Mutating a nanobody against a Vagococcus NTP transferase domain

The target was an NTP transferase domain-containing protein from Vagococcus.

Target sequence: MAVSLIIMAAGRSRRMNQNKLFLNYDGQTFIERALSLALSVTVEERILVINSADIQRLTIPDNMKIVINNQPEKGQSHSVSLGTKAAKGTGYLFLPIDQPLLTVTVLETIIEKASSTNIVMPEYKGSVSSPVYFGQRYRRELIGVKGETGGRSVRDAHSDHWLKVAITEEILQDIDTQEDYLRLIQ

Starting nanobody, numbered sequentially along the chain: QVQLQESGGGLVQAGGSLRLSCAASGRSISNLNVGWYRQAPGKERELVATISSGGSTGYADSVRGRFTIARDNAKNTVYLQMNSLNPEDTAVYYCNAEGRIIIEGIIDDYWGQGTQVTVSS

This is the structural model for those sequences.
């Protein structure tokens, strides 16, 4: 499989007093952790979707394609569309920056199960979440998504093509609020 | 900035072989997708072969089985081995490296100046 790993880093931090990308956990910022994770898995290509202002604060590895999204008002779907348009792989794995506890093992398991026609996502205590893999079959739909839901609308429209990866530890938690972050760093 | 220089073109008899080189300077292209394109007189430029940063290759149907694209990262160079050439392969061949930064869907690719391949019967 020729997987394109797409790092979703152009979102807004509306419920936070500070930019989520640069929140620290265990000695690294959220974006640094996501970049390190992306470099640790074998993929066809790595794509970072980020805004102009935030990229200026980073040193981006040479083996990443950079997709600038300066229209955050168009919602997460714009980043999904732009990232998918730039992708040359036969499937697309979307990696969020706000799940700082994700592991290489989770990503590798998703990639191992990837096909051109399936949608692979982790499940913890009966709930599915990111990171989500979409086979090439879904390329046109991903490019055409609108609004705030991003790839979720495509995922949910094709539940008959899901393949779930069972997760037994709480490593999929996303950080959306200051309370979430304070709980993470307790 | 990336600068691309093609070489290895020339005149060859039908059935012969040529090896084109696309040498890059300015920075490494090891992490870029690279393609060979060709344009015959009076025709649109068409894709011939691609090699991704991950090493995956693709070929136009008209050249599959005859042409091979390969990457030598140590020399910052991409090659197109062209075997079993026929007169329909006559064209200017261009190397393209896909730009690393894409702004709102606009890709700033790098192109070489091209090298002429002429296949005589």

All the structures and binding outcomes that follow came from a model, and none was measured.

Trial 1 made Glu98Lys and Arg100Lys in the nanobody's CDR3, and computed binding went down. One mutation reversed a charge, while the other kept it on a different side chain. Neither the starting design nor the variant could be placed reliably on the target, so no contacts explained the drop.

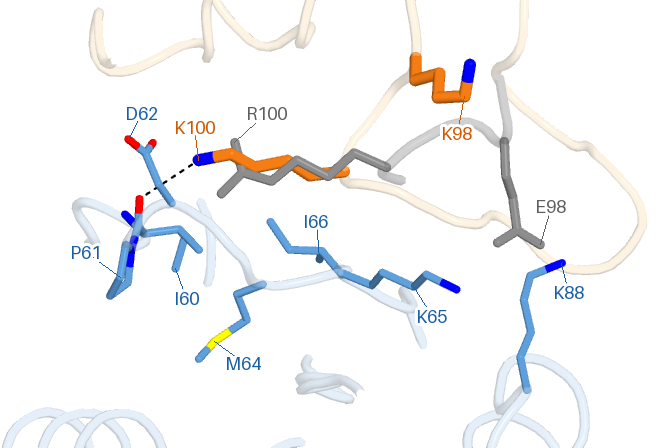
Arg100Lys and Glu98Lys near target Asp62, Lys65 and Lys88, with old side chains in gray, new ones in orange and target residues in blue. These views use one predicted model apiece and draw its polar contacts as dashes; the discussion ignores those that don't recur across predictions.

Trial 2 paired Ser52Asp in CDR2 with Gly105Leu in CDR3, and it underperformed in silico. It added a negative charge to one loop and replaced a flexible glycine in the other. The binding position remained uncertain, and the starting design stayed the incumbent, meaning the best so far.

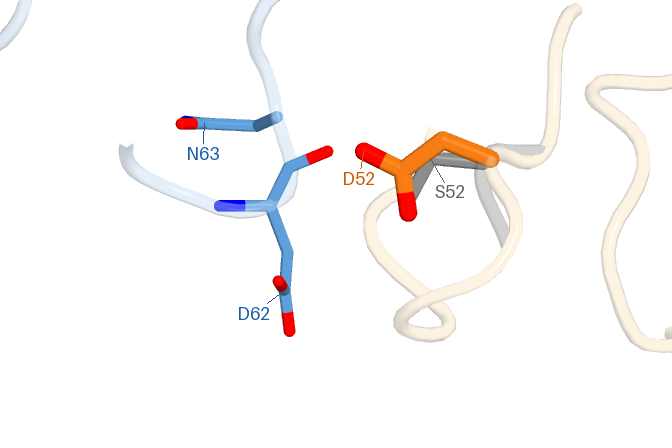
Ser52Asp near target Asp62 and Asn63, with the old binder laid onto the new pose.

In trial 3, the CDR3 mutations Glu98Pro and Glu104Asp were predicted to be harmful. Proline restricts the backbone and aspartate shortens an acid's reach, but without a dependable pose neither could be singled out.

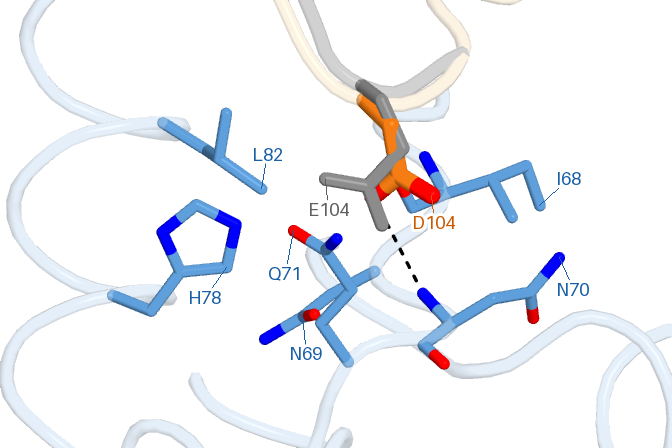
Glu104Asp beside target Asn70, Gln71 and His78.

Trial 4 introduced Ser52Trp and Gly55Phe in CDR2, and computed binding went up. The nanobody now settled into a credible pose, with Trp52 resting against target Ala2, Glu45 and Lys88. Phe55 made no lasting contact with the target. A broad indole ring can cover the aliphatic parts of charged side chains, which may have helped, although Phe55 could equally have acted by shaping the loop. The pair became the incumbent.

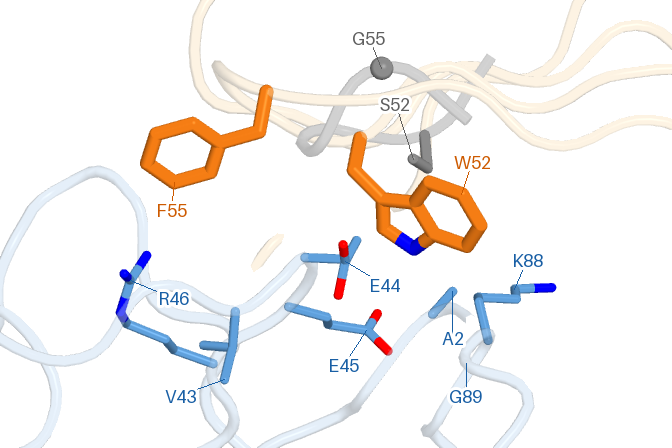
Ser52Trp and Gly55Phe with target Ala2, Glu44, Glu45 and Lys88.

Trial 5 combined the reversion Trp52Ser with Glu98Asn in CDR3, and computed binding held about level. The pose shifted, leaving Ser52 just brushing target Asp62 and Asn63. Glu98 had formed salt bridges with target Lys65 and Lys88, but had also sat near the like charge of target Glu45. The neutral Asn98 only grazed the lysines.

Elsewhere, the binder's Glu104 lost hydrogen bonds to the target backbone, while its Leu47, Ser56 and Ile101 gained contacts with target Glu44, Asp62 and Ile68, respectively. Gains and losses may have cancelled, and the incumbent stayed.

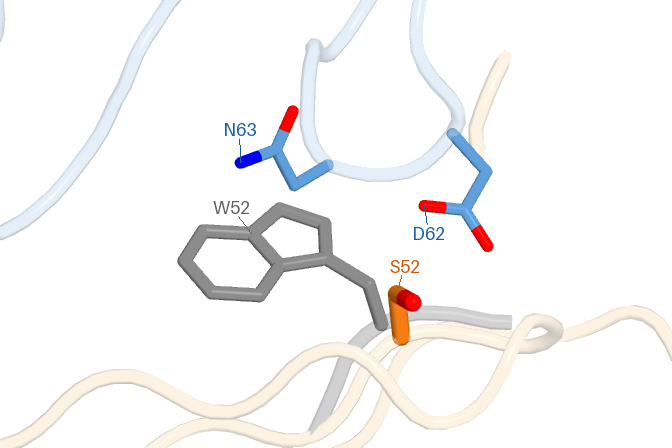
Trp52Ser near target Asp62 and Asn63, with the old binder laid onto the new pose.

Trial 6, with Trp52Arg in CDR2 and Ile101Met in CDR3, was far less likely to bind, by the model. Trp52 had lain against target Ala2, Glu45 and Lys88, and Ile101 against target Ile66, but the variant had no reliable pose. Since serine had been tolerated at 52, losing the ring seemed an insufficient explanation. A positive charge near target Lys88, or a more flexible side chain at 101, might have contributed.

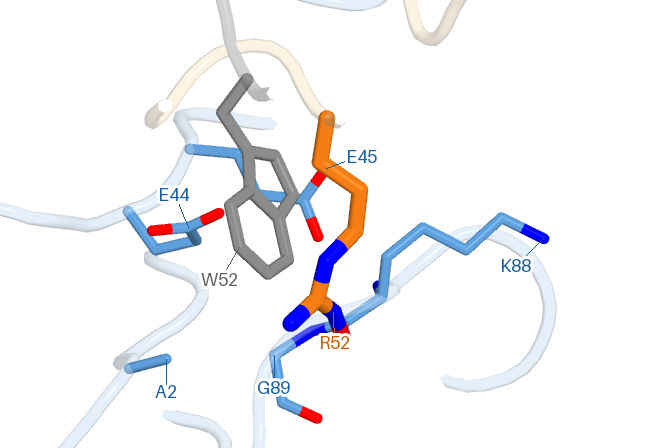
Trp52Arg with target Ala2, Glu45 and Lys88.

In trial 7, Ser56Tyr in CDR2 and Arg100Val in CDR3 were predicted to be harmless, though no improvement. Tyr56 leaned on target Asn63, whereas the serine had only skimmed target Glu44. Arg100 had reached into a target loop, hydrogen bonding to the backbone of Ile60, Pro61 and Met64 and lying against Asp62. Valine gave all that up but kept the backbone-to-backbone bond with Ile66, on a target strand.

The binder's Glu104 again lost backbone bonds, while Ile101, Ile102 and Glu104 gained packing on target Ile68, Val67 and Leu82, respectively. Valine suits an extended backbone, and the extra packing may have offset the lost bonds. The incumbent was kept.

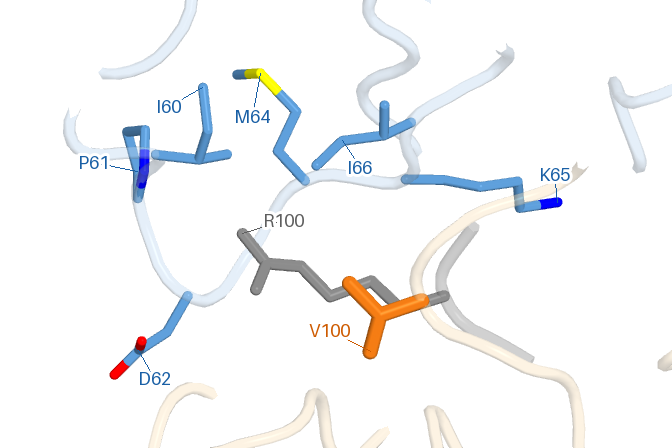
Arg100Val with target Ile60, Pro61, Asp62, Met64 and Ile66.

Trial 8 made Asn31His in CDR1 and Arg100Glu in CDR3, and computed binding fell sharply. The model could no longer place the nanobody with confidence. Asn31 had made only a glancing contact with target Asp62, while Arg100 had bonded to the loop around it. A glutamate there would face backbone carbonyls and another acid, so repulsion was a plausible cause, although the histidine was not tested separately.

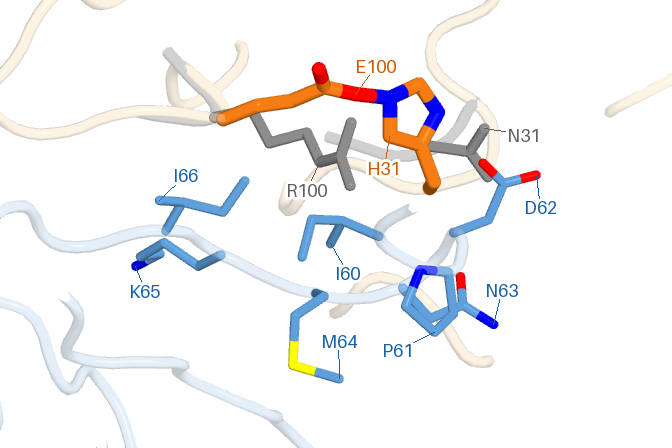
Arg100Glu and Asn31His with the target stretch from Ile60 to Ile66.

Trial 9 brought Ser56Thr in CDR2 together with Glu104Ala in CDR3, and it underperformed badly in silico. No convincing pose remained. Ser56 had hardly engaged the target, but Glu104 had hydrogen bonded to the backbone of target Ile68, Asn70 and Gln71 and to the side chains of Gln71 and His78. Alanine cannot replace a carboxylate's bonds, which made it the likelier culprit without clearing the threonine.

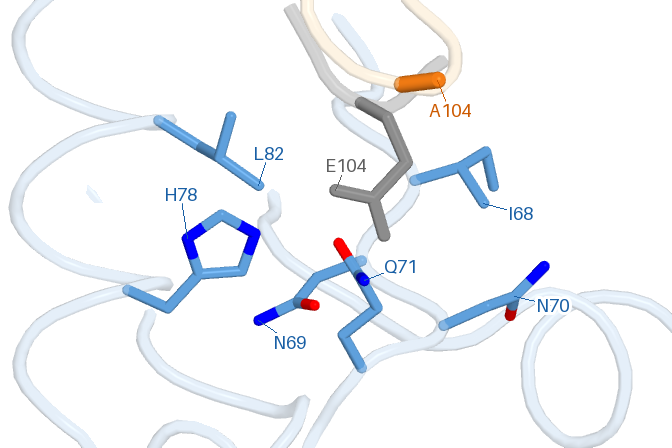
Glu104Ala with target Ile68, Asn70, Gln71 and His78.

In trial 10, Arg100Trp and Ile101Leu in CDR3 made the nanobody less likely to bind, by the model. The pose became uncertain, so neither the arginine's loop bonds nor the packing of residue 101 on target Ile66 could be traced. Valine had already been accepted at 100, so the trouble may have been tryptophan's bulk or leucine's different branching.

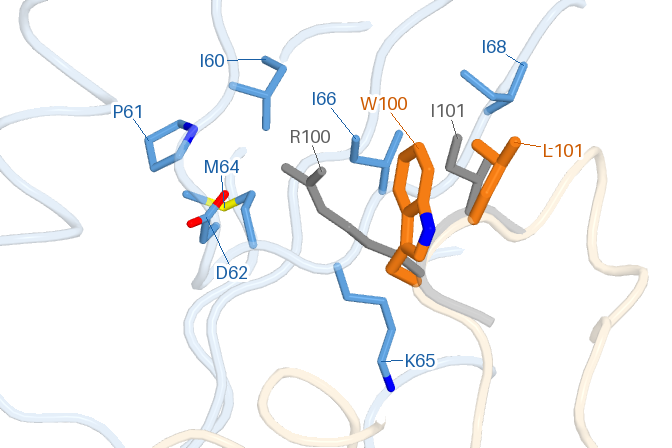
Arg100Trp and Ile101Leu with target Asp62, Met64, Ile66 and Ile68.

Trial 11 made a single CDR3 mutation, Asp109Glu, which was predicted to be helpful. The aspartate had no persistent target contact, whereas the glutamate formed a salt bridge with target Lys88. One extra methylene apparently brought the same charge within reach. The binder's Ser56 also gained a hydrogen bond to target Asp62 and its Ile101 gained packing on target Ile68, while Glu104 lost its bond to the backbone of target Gln71. This design became the incumbent.

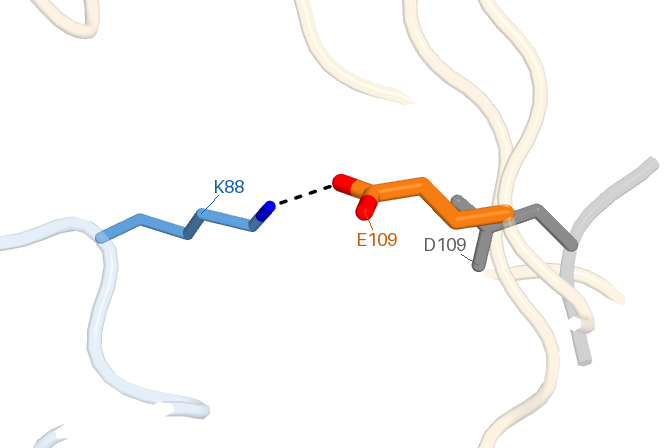
Asp109Glu with target Lys88.

Trial 12 tested Tyr59Leu in CDR2, and computed binding stayed about the same. Neither side chain made steady contact with the target, which was consistent with a position outside the interface. Tyr59 was retained.

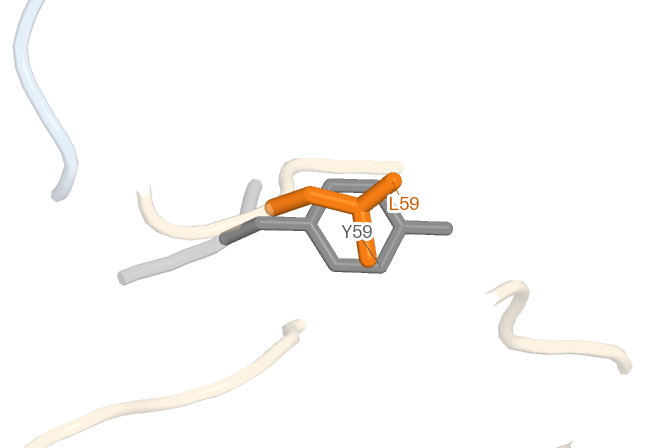
Tyr59Leu, with no target residue close enough to be drawn.

In trial 13, Asn33Pro in CDR1 and Trp52Ser in CDR2 were predicted to be very harmful. In the incumbent, Trp52 now lay against target Asp62 and Asn63, and Asn33 held no stable contact. The variant had no trustworthy pose. Because serine at 52 had been tolerated before, suspicion fell on the proline, which removes a backbone hydrogen bond donor and could have distorted the loop.

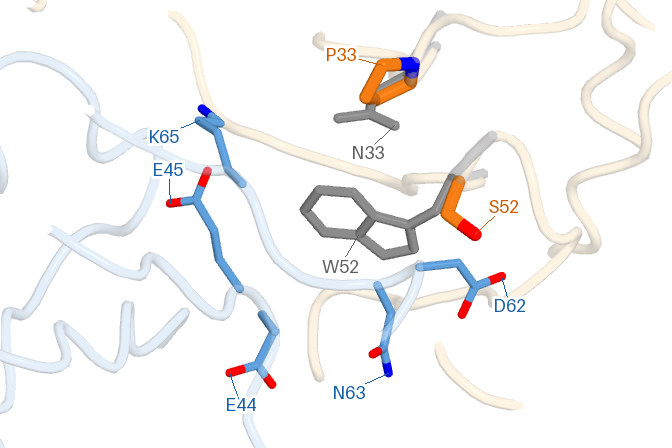
Trp52Ser and Asn33Pro near target Asp62, Asn63 and Lys65, with the variant laid onto the earlier design's pose.

Trial 14 made Ser56Lys alone in CDR2, and computed binding went down steeply. Ser56 had hydrogen bonded to target Asp62. Lysine might have seemed a natural partner for that acid, but it formed no salt bridge and lay against target Asn63 instead. The binder's Ile101 also lost contact with target Ile68. This pose seemed to favor a short hydrogen bond donor over a long charged one. Size alone was not a general explanation, since tyrosine had been tolerated in an earlier design that lacked the Asp62 bond.

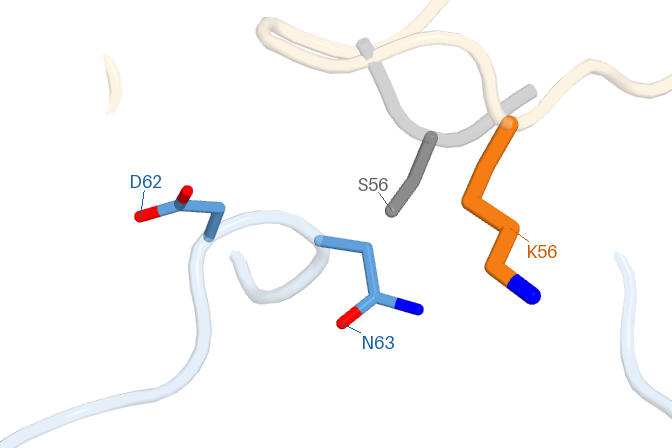
Ser56Lys with target Asp62 and Asn63.

Trial 15 paired Trp52Ser in CDR2 with Ile101Val in CDR3, and it performed on a par with the incumbent in silico. Ser52 only brushed target Asp62 and Asn63, and the binder's Gly54 lost its backbone bond to Asp62. Val101 covered target Ile66 and Ile68 as isoleucine had, presumably because it kept the same branched, hydrophobic character. The result again suggested that Trp52 was dispensable, but the incumbent stood.

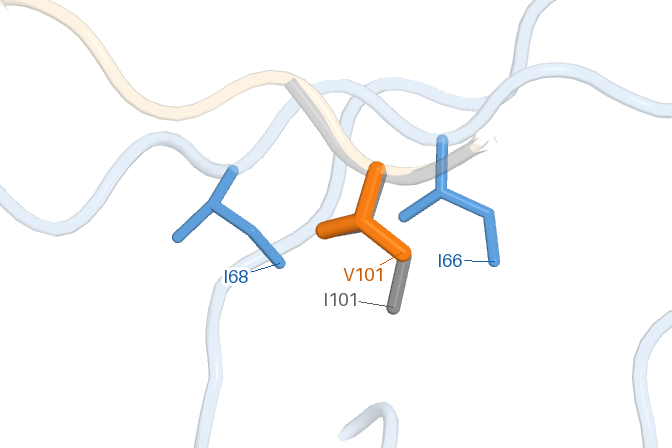
Ile101Val with target Ile66 and Ile68.

Trial 16 made Ile101Tyr and Ile102Val in CDR3, and it outperformed the incumbent in silico. Tyr101 kept the contact with target Ile66 but gave up Ile68. Val102 preserved the backbone-to-backbone bonds with target Ile66 and Ile68 and the packing on Lys65, and added Val67. The binder's Arg100 also came to rest on target Ile66. The smaller residue at 102 may have let CDR3 sit more snugly along the target strand, though the credit could not be divided. Both mutations were carried forward.

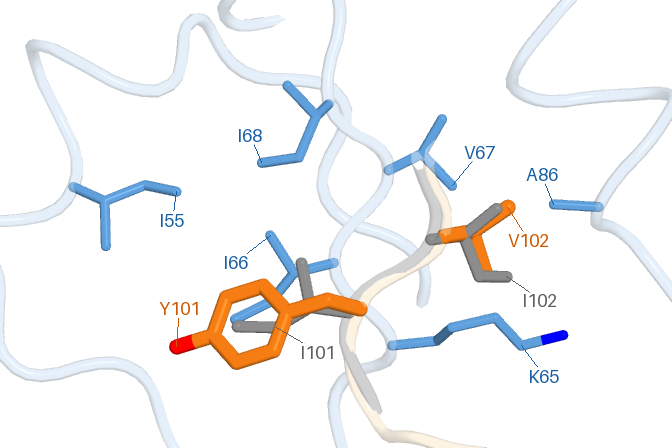
Ile102Val and Ile101Tyr along the target strand from Lys65 to Ile68.

With Asn33Leu in CDR1 and Gly99Ser in CDR3, trial 17 was more likely to bind, by the model. Leu33 lightly touched target Lys65, where asparagine had made no steady contact, and residue 99 stayed clear of the target before and after. The larger changes lay elsewhere. The binder's Trp52 spread onto target Met64 and Lys65, and its Glu104 gained a backbone-to-backbone bond with target Ile68 while leaving Leu82. The mutations may have worked indirectly, by supporting the binding loops, and this variant became the incumbent.

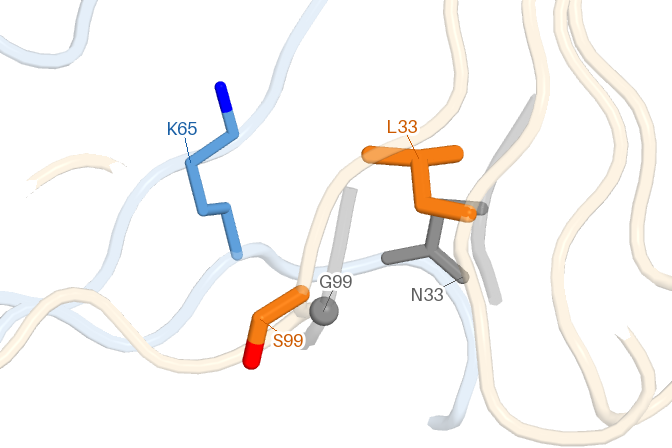
Asn33Leu and Gly99Ser with target Lys65.

Trial 18 combined Gly54Tyr in CDR2 with Glu104His in CDR3, and it greatly underperformed in silico. Gly54 had bonded through its backbone to target Asp62, and Glu104 had bonded to target Ile68, Asn70 and Gln71. Neither replacement kept a steady contact. Tyrosine may have disfavored a turn that glycine allowed, and histidine lacked the glutamate's charge and reach. Either could have caused the loss.

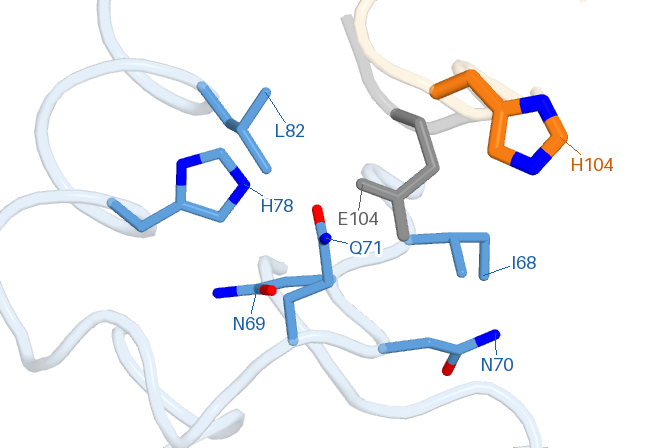
Glu104His with target Ile68, Asn70, Gln71 and His78.

The best design overall was therefore that of trial 17, carrying Asn33Leu, Ser52Trp, Gly55Phe, Gly99Ser, Ile101Tyr, Ile102Val and Asp109Glu. Its computed binding was far above that of the starting nanobody, and the model was confident of its interface.

Final sequence: QVQLQESGGGLVQAGGSLRLSCAASGRSISNLLVGWYRQAPGKERELVATIWSGFSTGYADSVRGRFTIARDNAKNTVYLQMNSLNPEDTAVYYCNAESRYVIEGIIDEYWGQGTQVTVSS

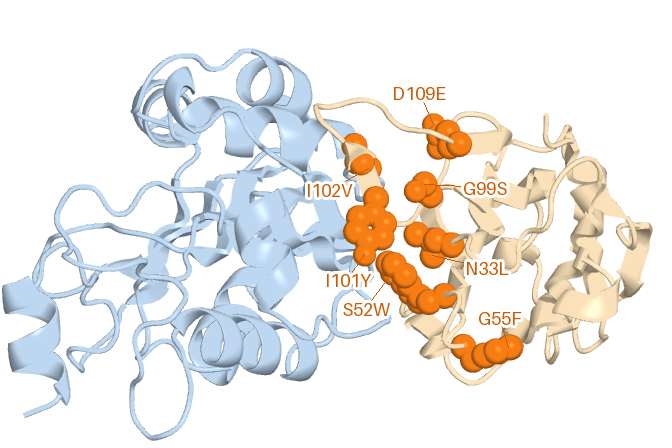
The final complex, with the target in pale blue, the binder in pale orange and side chains that differ from the start as orange spheres.

The predictions favored a binder that ran CDR3 along the target strand from Lys65 to Ile68, paired through the backbone at positions 100, 102 and 104. Hydrophobic side chains covered that strand, with Tyr101 on target Ile66, a compact Val102 on target Lys65 and Val67, and Ile103 on target Ile68. At one end, Arg100 bonded to the target loop from Ile60 to Met64, although valine was tolerated there. At the other, Glu104 held target Asn70 and Gln71.

The predictions also favored acids long enough to reach the target's lysines: Glu109 for Lys88 and, less critically, Glu98 for Lys65 and Lys88. Around target Asp62, they favored a small Gly54 and a hydrogen-bonding Ser56, with Trp52 providing broad but replaceable packing. Phe55, Leu33 and Ser99 arrived in winning pairs with little or no direct contact. In the binder's framework, which was never varied, Tyr37 met target Lys88, Leu47 met target Glu44, and the binder's own Glu44 bonded to target Gln136.

The clearest thing to avoid was lysine at 56. The model also disfavored designs with proline at 33 or 98, a charge at 52, a bulky residue at 54, glutamate or tryptophan at 100, or a replacement for Glu104, although each of those warnings came from mutations made in pairs.